User: I have a nanobody designed against a type II toxin-antitoxin system RelE/ParE family toxin from Pseudomonadota.

Target: MATLVISRVASADQADILQDIGQAAGANVAETYQDRFTQLFSILVVQPEIGAPRPELGRAVRLCLVQPYNVYYRFDRARDEVRILRILHGRRDITRGMMTP

Starting design: QVQLQESGGGLVQAGGSLRLSCAASGTTISTLNMGWYRQAPGKEREFVATISPRGVTFYADSVKGRFTISRDNAKNTVYLQMNSLKPEDTAVYYCAVFIVTRRASLYWGQGTQVTVSS

The two are predicted to dock like this:
Amino acid sequence: MATLVISRVASADQADILQDIGQAAGANVAETYQDRFTQLFSILVVQPEIGAPRPELGRAVRLCLVQPYNVYYRFDRARDEVRILRILHGRRDITRGMMTP
Amino acid sequence: QVQLQESGGGLVQAGGSLRLSCAASGTTISTLNMGWYRQAPGKEREFVATISPRGVTFYADSVKGRFTISRDNAKNTVYLQMNSLKPEDTAVYYCAVFIVTRRASLYWGQGTQVTVSS
Repeated sequence: MATLVISRVASADQADILQDIGQAAGANVAETYQDRFTQLFSILVVQPEIGAPRPELGRAVRLCLVQPYNVYYRFDRARDEVRILRILHGRRDITRGMMTP
Repeated sequence: QVQLQESGGGLVQAGGSLRLSCAASGTTISTLNMGWYRQAPGKEREFVATISPRGVTFYADSVKGRFTISRDNAKNTVYLQMNSLKPEDTAVYYCAVFIVTRRASLYWGQGTQVTVSS
């Protein structure tokens, strides 16, 4: 069973997303998305390999969805640690450099 | 310190129903994400259902439509209603609370056995 760490960059990604949702659709909708991100994290602690591998974005990088957002993470099997790397809108162009926070 | 105690497991025939309970002590669960997980013999523990403080639920595909997670904050208790049980639902069921800090983790109960006979 893994520990989960949210990187500083991913934390900022999430805050920006929730602020944008709150402005566009209201606080209640933003809070629902916050809940869905937290629920995904609780699943990843138990099943860290459920996300789709994305080796083109970096070693051990995996992807899960909270539509329309992509949640990128790395699972370090030796440390039993899930690190949330980025949370980005799914239509965004993604580069390898974005996964090095 | 958080303590979780599951109850309500047992032996049931396929097609039957069970209701699991998870009583919490050492914390108030009203602001916490709670979940149910299960582990069959020789298999890895897997996610079953979660419920947020606002009542947002999420289910594993294998149980969706058959299982319902709920909470009663006044009793500091989480429930799992399991309907249309199948032999593949046989497992030890664990209640867990997800605590989000710098290093977020799950805190587990002791588990309750559910056995579904064919």

How does it sit on the toxin?

Model: Its CDR2 lies against a target helix, with binder Ser52 and Arg54 engaging target Asp35, and binder Thr50 and Val56 hydrogen-bonding to target Gln39. Framework residues Tyr37, Phe47 and Trp108 cover the end of that helix, alongside CDR3 residues Phe98 and Leu106. CDR3 also reaches the target's first strand. Numbering is sequential along each chain, not by an antibody scheme. These structures and binding effects are model predictions, so experiments might show otherwise.

User: Take the best design so far as the reference at each step. What does R102K do?

Model: Binder Arg102, in CDR3, only grazes target Leu4, Val5 and Ile6. The mutation is predicted to be neutral, so the starting design remains the reference. Lysine finds no lasting contact, which suggests this side chain contributes little.

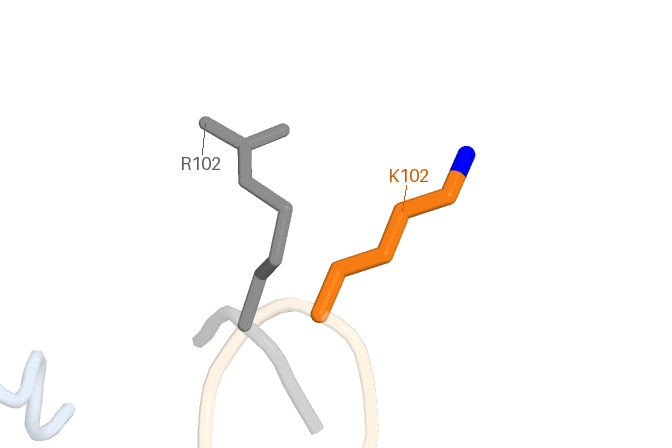
R102K is shown with the old side chain gray and the new one orange; target residues, blue in other close-ups, are too distant to appear. These views use one predicted model apiece and draw its polar contacts as dashes; the text follows the consensus of the predictions, so the two can differ.

User: What about T50S?

Model: Binder Thr50 hydrogen-bonds to target Gln39. Serine is predicted to be neutral and is not kept. It only brushes that glutamine, and binder Val56 loses its backbone bond there. Binder Phe58 shifts onto target Arg36 and Gln39, and binder Arg102 gains a backbone bond to target Ile6, perhaps compensating.

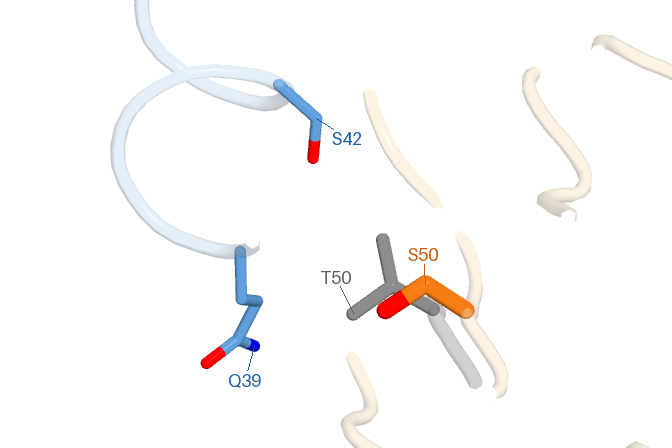
T50S is shown beside target Gln39 and Ser42.

User: How does R54P fare?

Model: Binder Arg54 rests against target Glu31 and forms a salt bridge with target Asp35. This step is predicted to be deleterious, so arginine stays. Proline still touches the aspartate, but probably suffers from offering this acidic patch no positive charge.

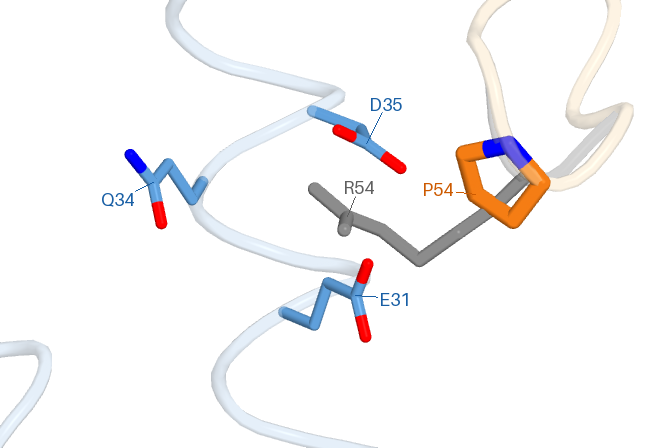
R54P is shown with target Glu31, Gln34 and Asp35.

User: And V56Q?

Model: Binder Val56 contacts target Asp35, while its backbone bonds to target Gln39. The predicted effect is neutral, leaving the reference unchanged. Glutamine leans on target Thr32 instead and preserves the backbone bond, which may explain the tolerance.

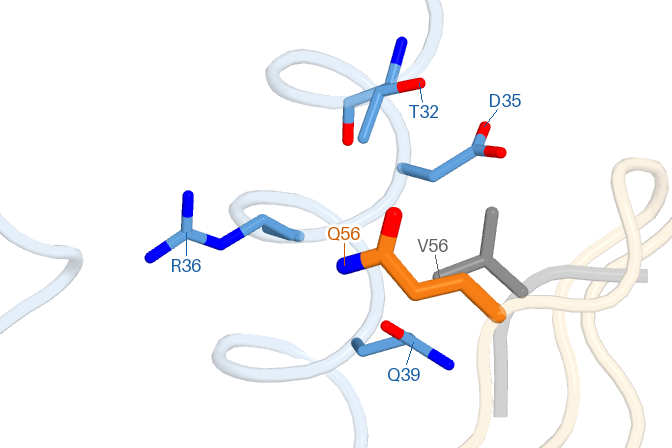
V56Q is shown with target Thr32, Asp35, Arg36 and Gln39.

User: What happens with F98E?

Model: Binder Phe98 lies across target Thr38, Phe41, Ser42 and Val45. Glutamate is predicted to be neutral and is not adopted. It retains only the serine contact, while binder Val100 picks up target Thr38. The contacts don't fully explain why losing the ring costs so little.

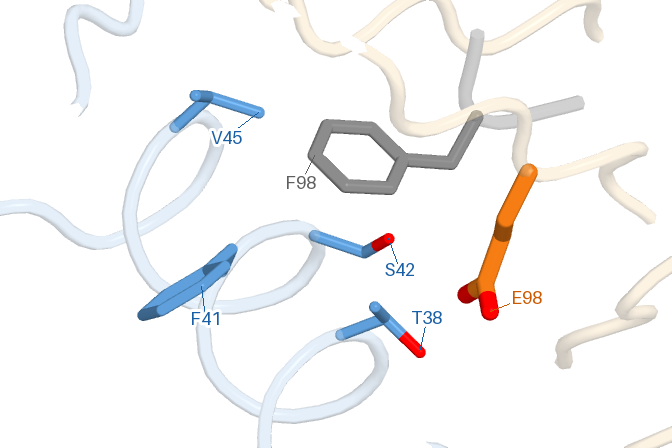
F98E is shown with target Thr38, Phe41, Ser42 and Val45.

User: What about the pair R54P/F58L?

Model: Binder Arg54 pairs with target Asp35, and binder Phe58, also in CDR2, covers target Ile43. Together the mutations are predicted to be strongly deleterious, and the reference stands. Proline again loses the salt bridge, while leucine only skims target Gln39 and Ile43. Since R54P alone costs less, the smaller side chain at 58 seems to add a penalty in this setting.

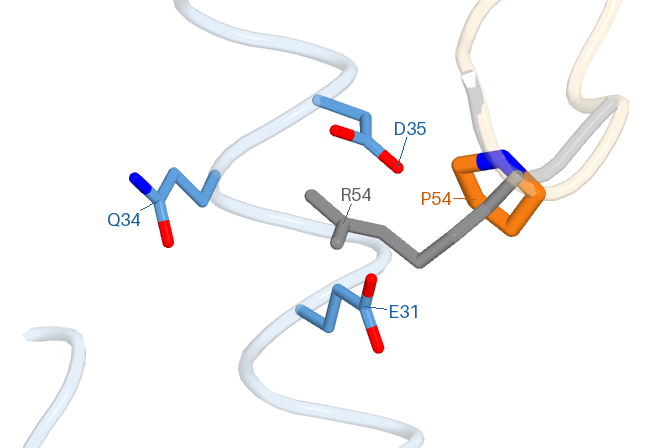
R54P from this pair is shown with target Glu31, Gln34 and Asp35.

User: What does I51V do?

Model: Binder Ile51, in CDR2, hardly reaches target Gln39. Shortening it is predicted to be neutral, so isoleucine remains. Valine is just as marginal a contact, a likely reason little changes, although binder Tyr37 gains a hydrogen bond to target Ser42.

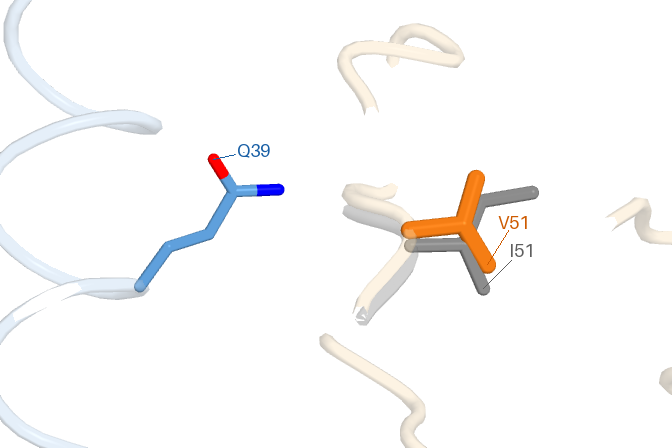
I51V is shown near target Gln39.

User: How about N33V/F58L?

Model: Binder Asn33, in CDR1, lightly touches target Thr38 and Gln39, while binder Phe58 sits on target Ile43. This pair is predicted to be beneficial and becomes the reference. Val33 now fits against both the threonine and the glutamine, and binder Leu58, Ser52 and Val56 also close around target Gln39. Valine plausibly suits the nonpolar parts of these helix side chains, though neither mutation is tested alone.

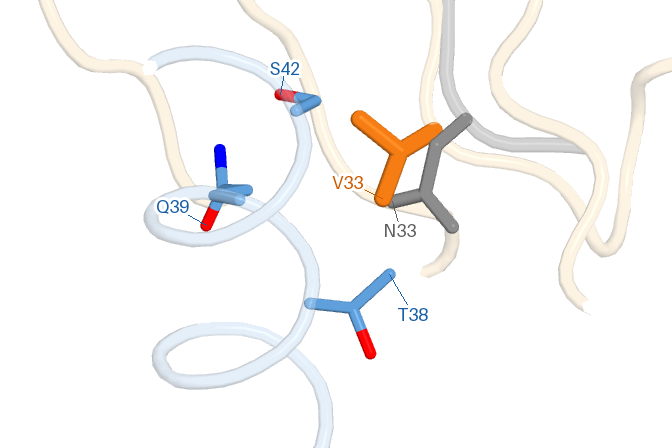
N33V is shown with target Thr38, Gln39 and Ser42.

User: What follows from I51K/F98Q?

Model: In this reference, binder Ile51 grazes target Gln39, and binder Phe98 contacts target Thr38, Phe41 and Ser42. The prediction is strongly deleterious, so both mutations are dropped. Gln98 hydrogen-bonds to the serine but gives up the wider packing, Lys51 stays peripheral, and binder Arg103 loses its salt bridge to target Glu81. With F98E neutral earlier, ring loss is a doubtful explanation by itself; lysine may also disturb CDR2.

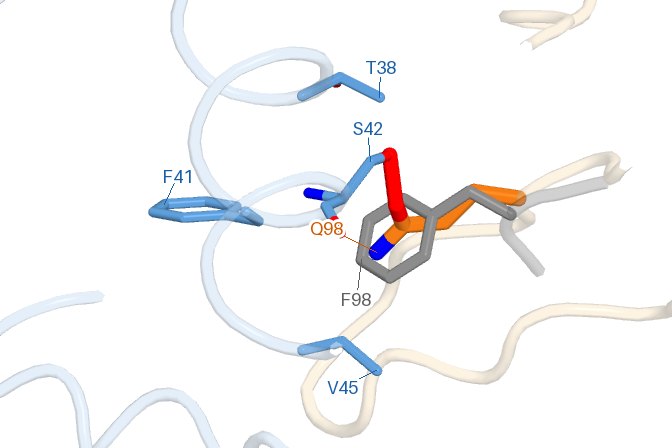
F98Q is shown with target Thr38, Phe41, Ser42 and Val45.

User: And R103K/L106P?

Model: Binder Arg103 hydrogen-bonds to target Thr3, lies on target Val5 and pairs with target Glu81, close to the target's like-charged Arg79. Binder Leu106 contacts target Val45. The step is predicted to be deleterious and is not kept. Lysine retains only its valine contact, and proline scarcely reaches target Val45. Lost polar bonds, thinner packing or a constrained backbone could each contribute.

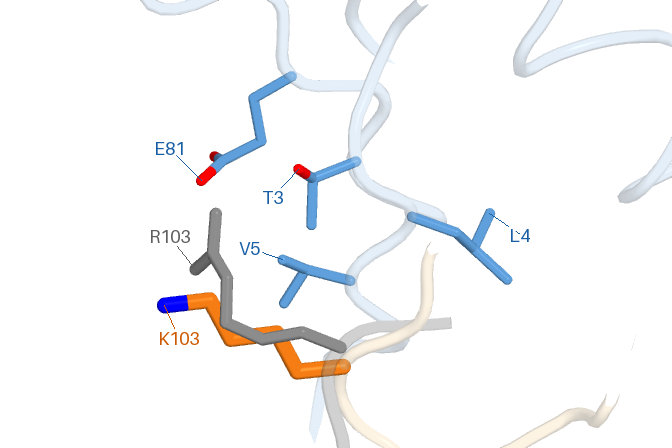
R103K is shown with target Thr3, Leu4, Val5 and Glu81.

User: What does S105R do?

Model: Binder Ser105, in CDR3, has no stable contact with the target. Arginine is predicted to be beneficial and joins the reference. It only brushes target Thr3, but binder Arg103 no longer sits close to target Arg79. Reduced repulsion might account for the gain, which direct contact hardly explains.

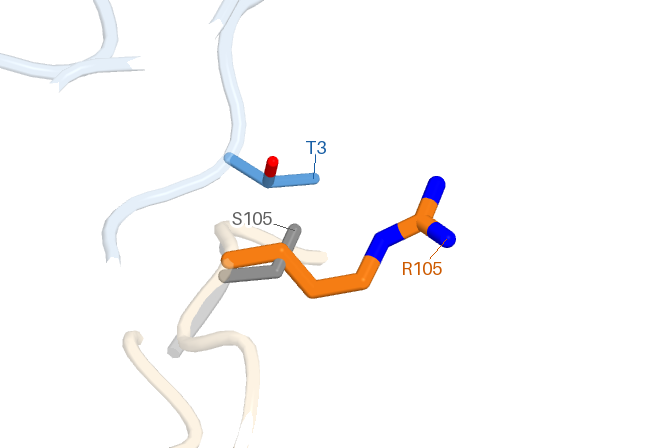
S105R is shown near target Thr3.

User: How does V56P/R103T compare?

Model: Binder Val56 meets target Gln39 through packing and a backbone bond, while binder Arg103 engages target Val5 and Glu81. These mutations are predicted to be strongly deleterious, and the reference holds. Proline keeps the bond without the packing; threonine touches target Thr3 and makes no salt bridge. Binder Ser52 and Arg54 also lose hydrogen bonds to the helix, so both loops probably grip less well.

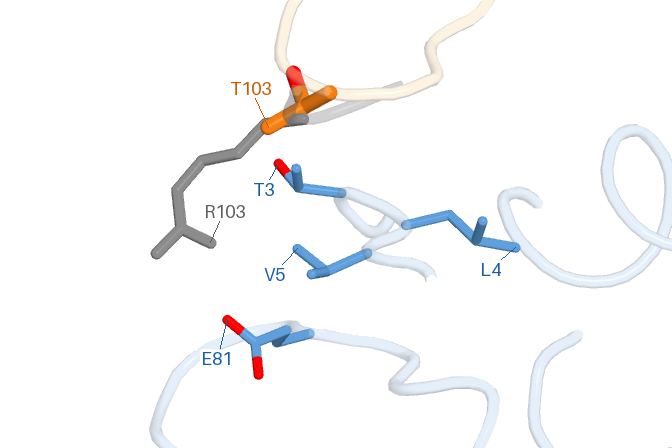
R103T is shown with target Thr3, Leu4, Val5 and Glu81.

User: What about L58E?

Model: Binder Leu58 rests on target Gln39. A neutral effect is predicted, so leucine stays. Glutamate makes only glancing contact there, suggesting that leucine's packing matters little in this reference.

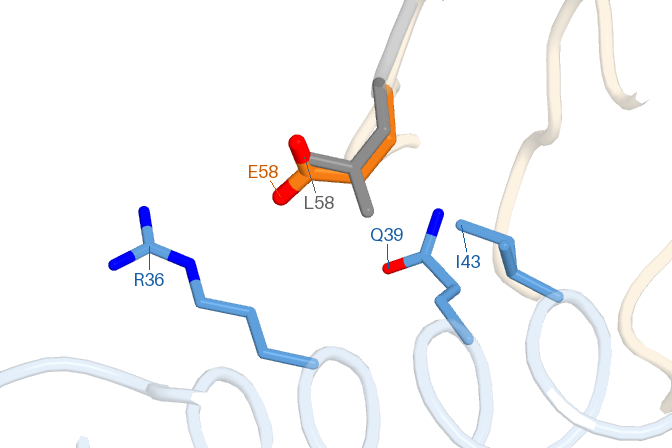
L58E is shown with target Arg36, Gln39 and Ile43.

User: And R102S/L106A?

Model: Binder Arg102 skims target Leu4 and Val5, and binder Leu106 presses against target Val45. The pair is predicted to be deleterious and is set aside. Ser102 gains a backbone bond with target Ile6, but Ala106 loses steady contact, and binder Arg54 loses hydrogen bonds to the helix. As with L106P, removing leucine is a plausible cause, though it is not isolated.

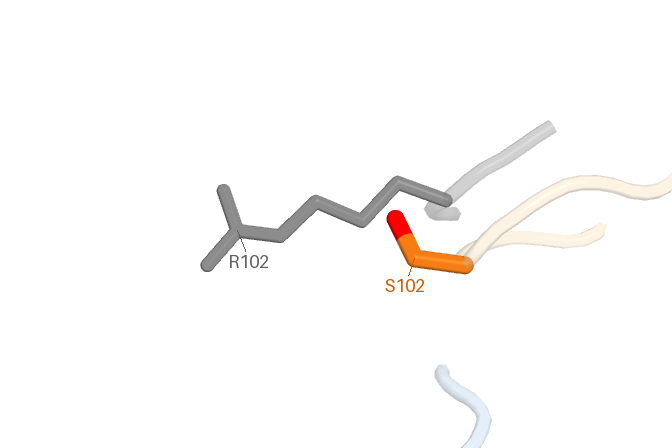
R102S is shown with the old binder laid onto the new pose and no target residue near enough to draw.

User: What happens with L32H/A104S?

Model: Binder Leu32, in CDR1, makes no persistent target contact. Binder Ala104 touches target Leu4, and their backbones hydrogen-bond. This step is predicted to be beneficial, and both mutations enter the reference. His32 remains off the interface, Ser104 keeps the backbone bond without the packing, and binder Arg54 loses a salt bridge to target Glu31. These contacts don't explain the improvement.

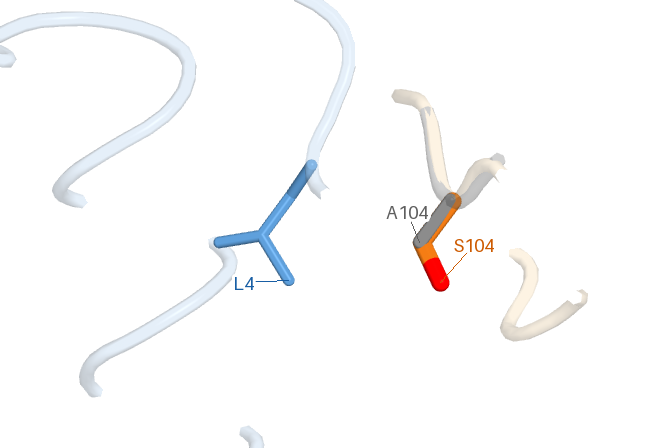
A104S is shown beside target Leu4.

User: What does S52K do?

Model: Binder Ser52 hydrogen-bonds to target Asp35 and nestles against it and target Gln39. Lysine is predicted to be strongly deleterious, so serine stays. It touches both residues but loses the hydrogen bond and brings positive charge near target Arg36. Binder Arg54 and Val56 also lose backbone bonds to the helix, suggesting crowding as well as repulsion.

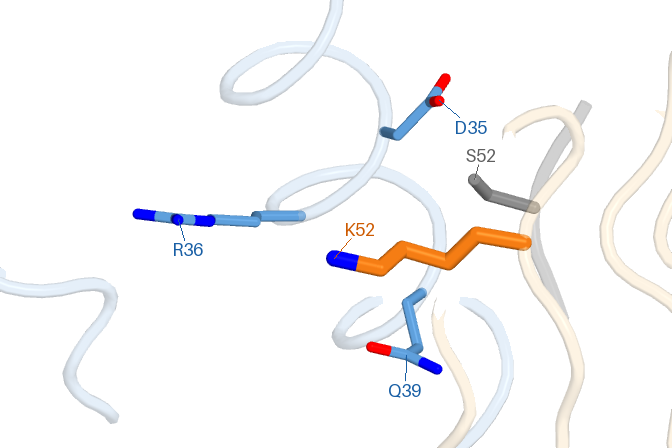
S52K is shown with target Asp35, Arg36 and Gln39.

User: How about S104I/L106V?

Model: Binder Ser104 pairs backbones with target Leu4, and binder Leu106 contacts target Val45. The combination is predicted to be strongly deleterious and is not carried forward. Ile104 reaches target Leu4, Phe41 and Val45 but forfeits the backbone bond, while Val106 keeps its contact. Binder Tyr37 loses its bond to target Ser42, and binder Arg45 leaves target Met1 and Val46. Added bulk may displace both CDR3 and the framework.

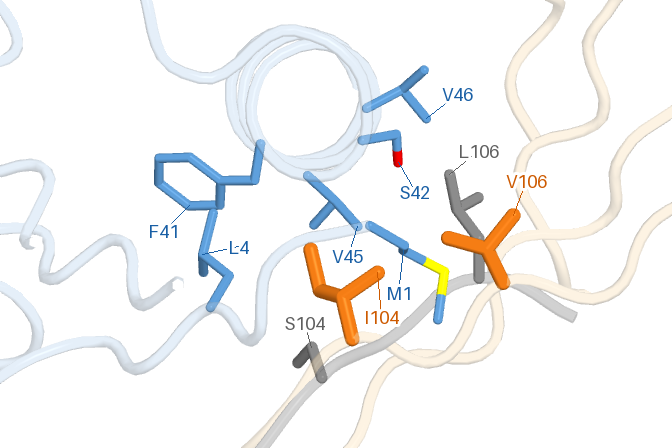
S104I/L106V is shown with target Met1, Leu4, Phe41, Ser42, Val45 and Val46.

User: Which design comes out best overall?

Model: The current reference, carrying L32H/N33V/F58L/A104S/S105R, is predicted to be far better than the start, with a confidently modelled interface.

Final design: QVQLQESGGGLVQAGGSLRLSCAASGTTISTHVMGWYRQAPGKEREFVATISPRGVTLYADSVKGRFTISRDNAKNTVYLQMNSLKPEDTAVYYCAVFIVTRRSRLYWGQGTQVTVSS

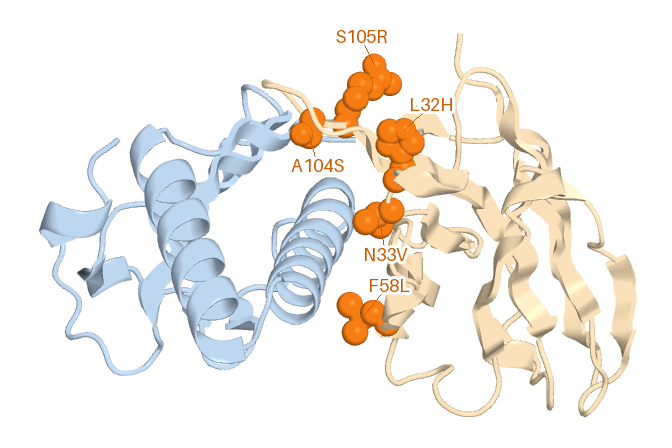
The whole final complex is shown with the target pale blue, the binder pale orange and the side chains that differ from the start as orange spheres.

User: So what does this target want from a binder?

Model: Along the helix, the predictions favor a small hydrogen-bonding serine at binder position 52 and arginine at 54, both facing target Asp35. Compact binder residues Val33, Thr50 and Val56 surround target Gln39. Framework Tyr37, Arg45, Phe47 and Trp108 cover the helix end, though none is varied here. Binder Phe98 packs broadly, but the need for its ring is uncertain.

In CDR3, they favor arginine at 103 reaching target Glu81, a small residue at 104 that preserves backbone pairing with target Leu4, and leucine at 106 against target Val45; these preferences come from paired mutations. Arginine at binder position 105 is favored despite little contact, and position 58 appears fairly tolerant.

The predictions argue against lysine at binder position 52, proline at 54, and combinations that shorten 103 or 106 or put a bulky residue at 104. Extra packing does not appear to repay the loss of the hydrogen bonds that hold the binder in place.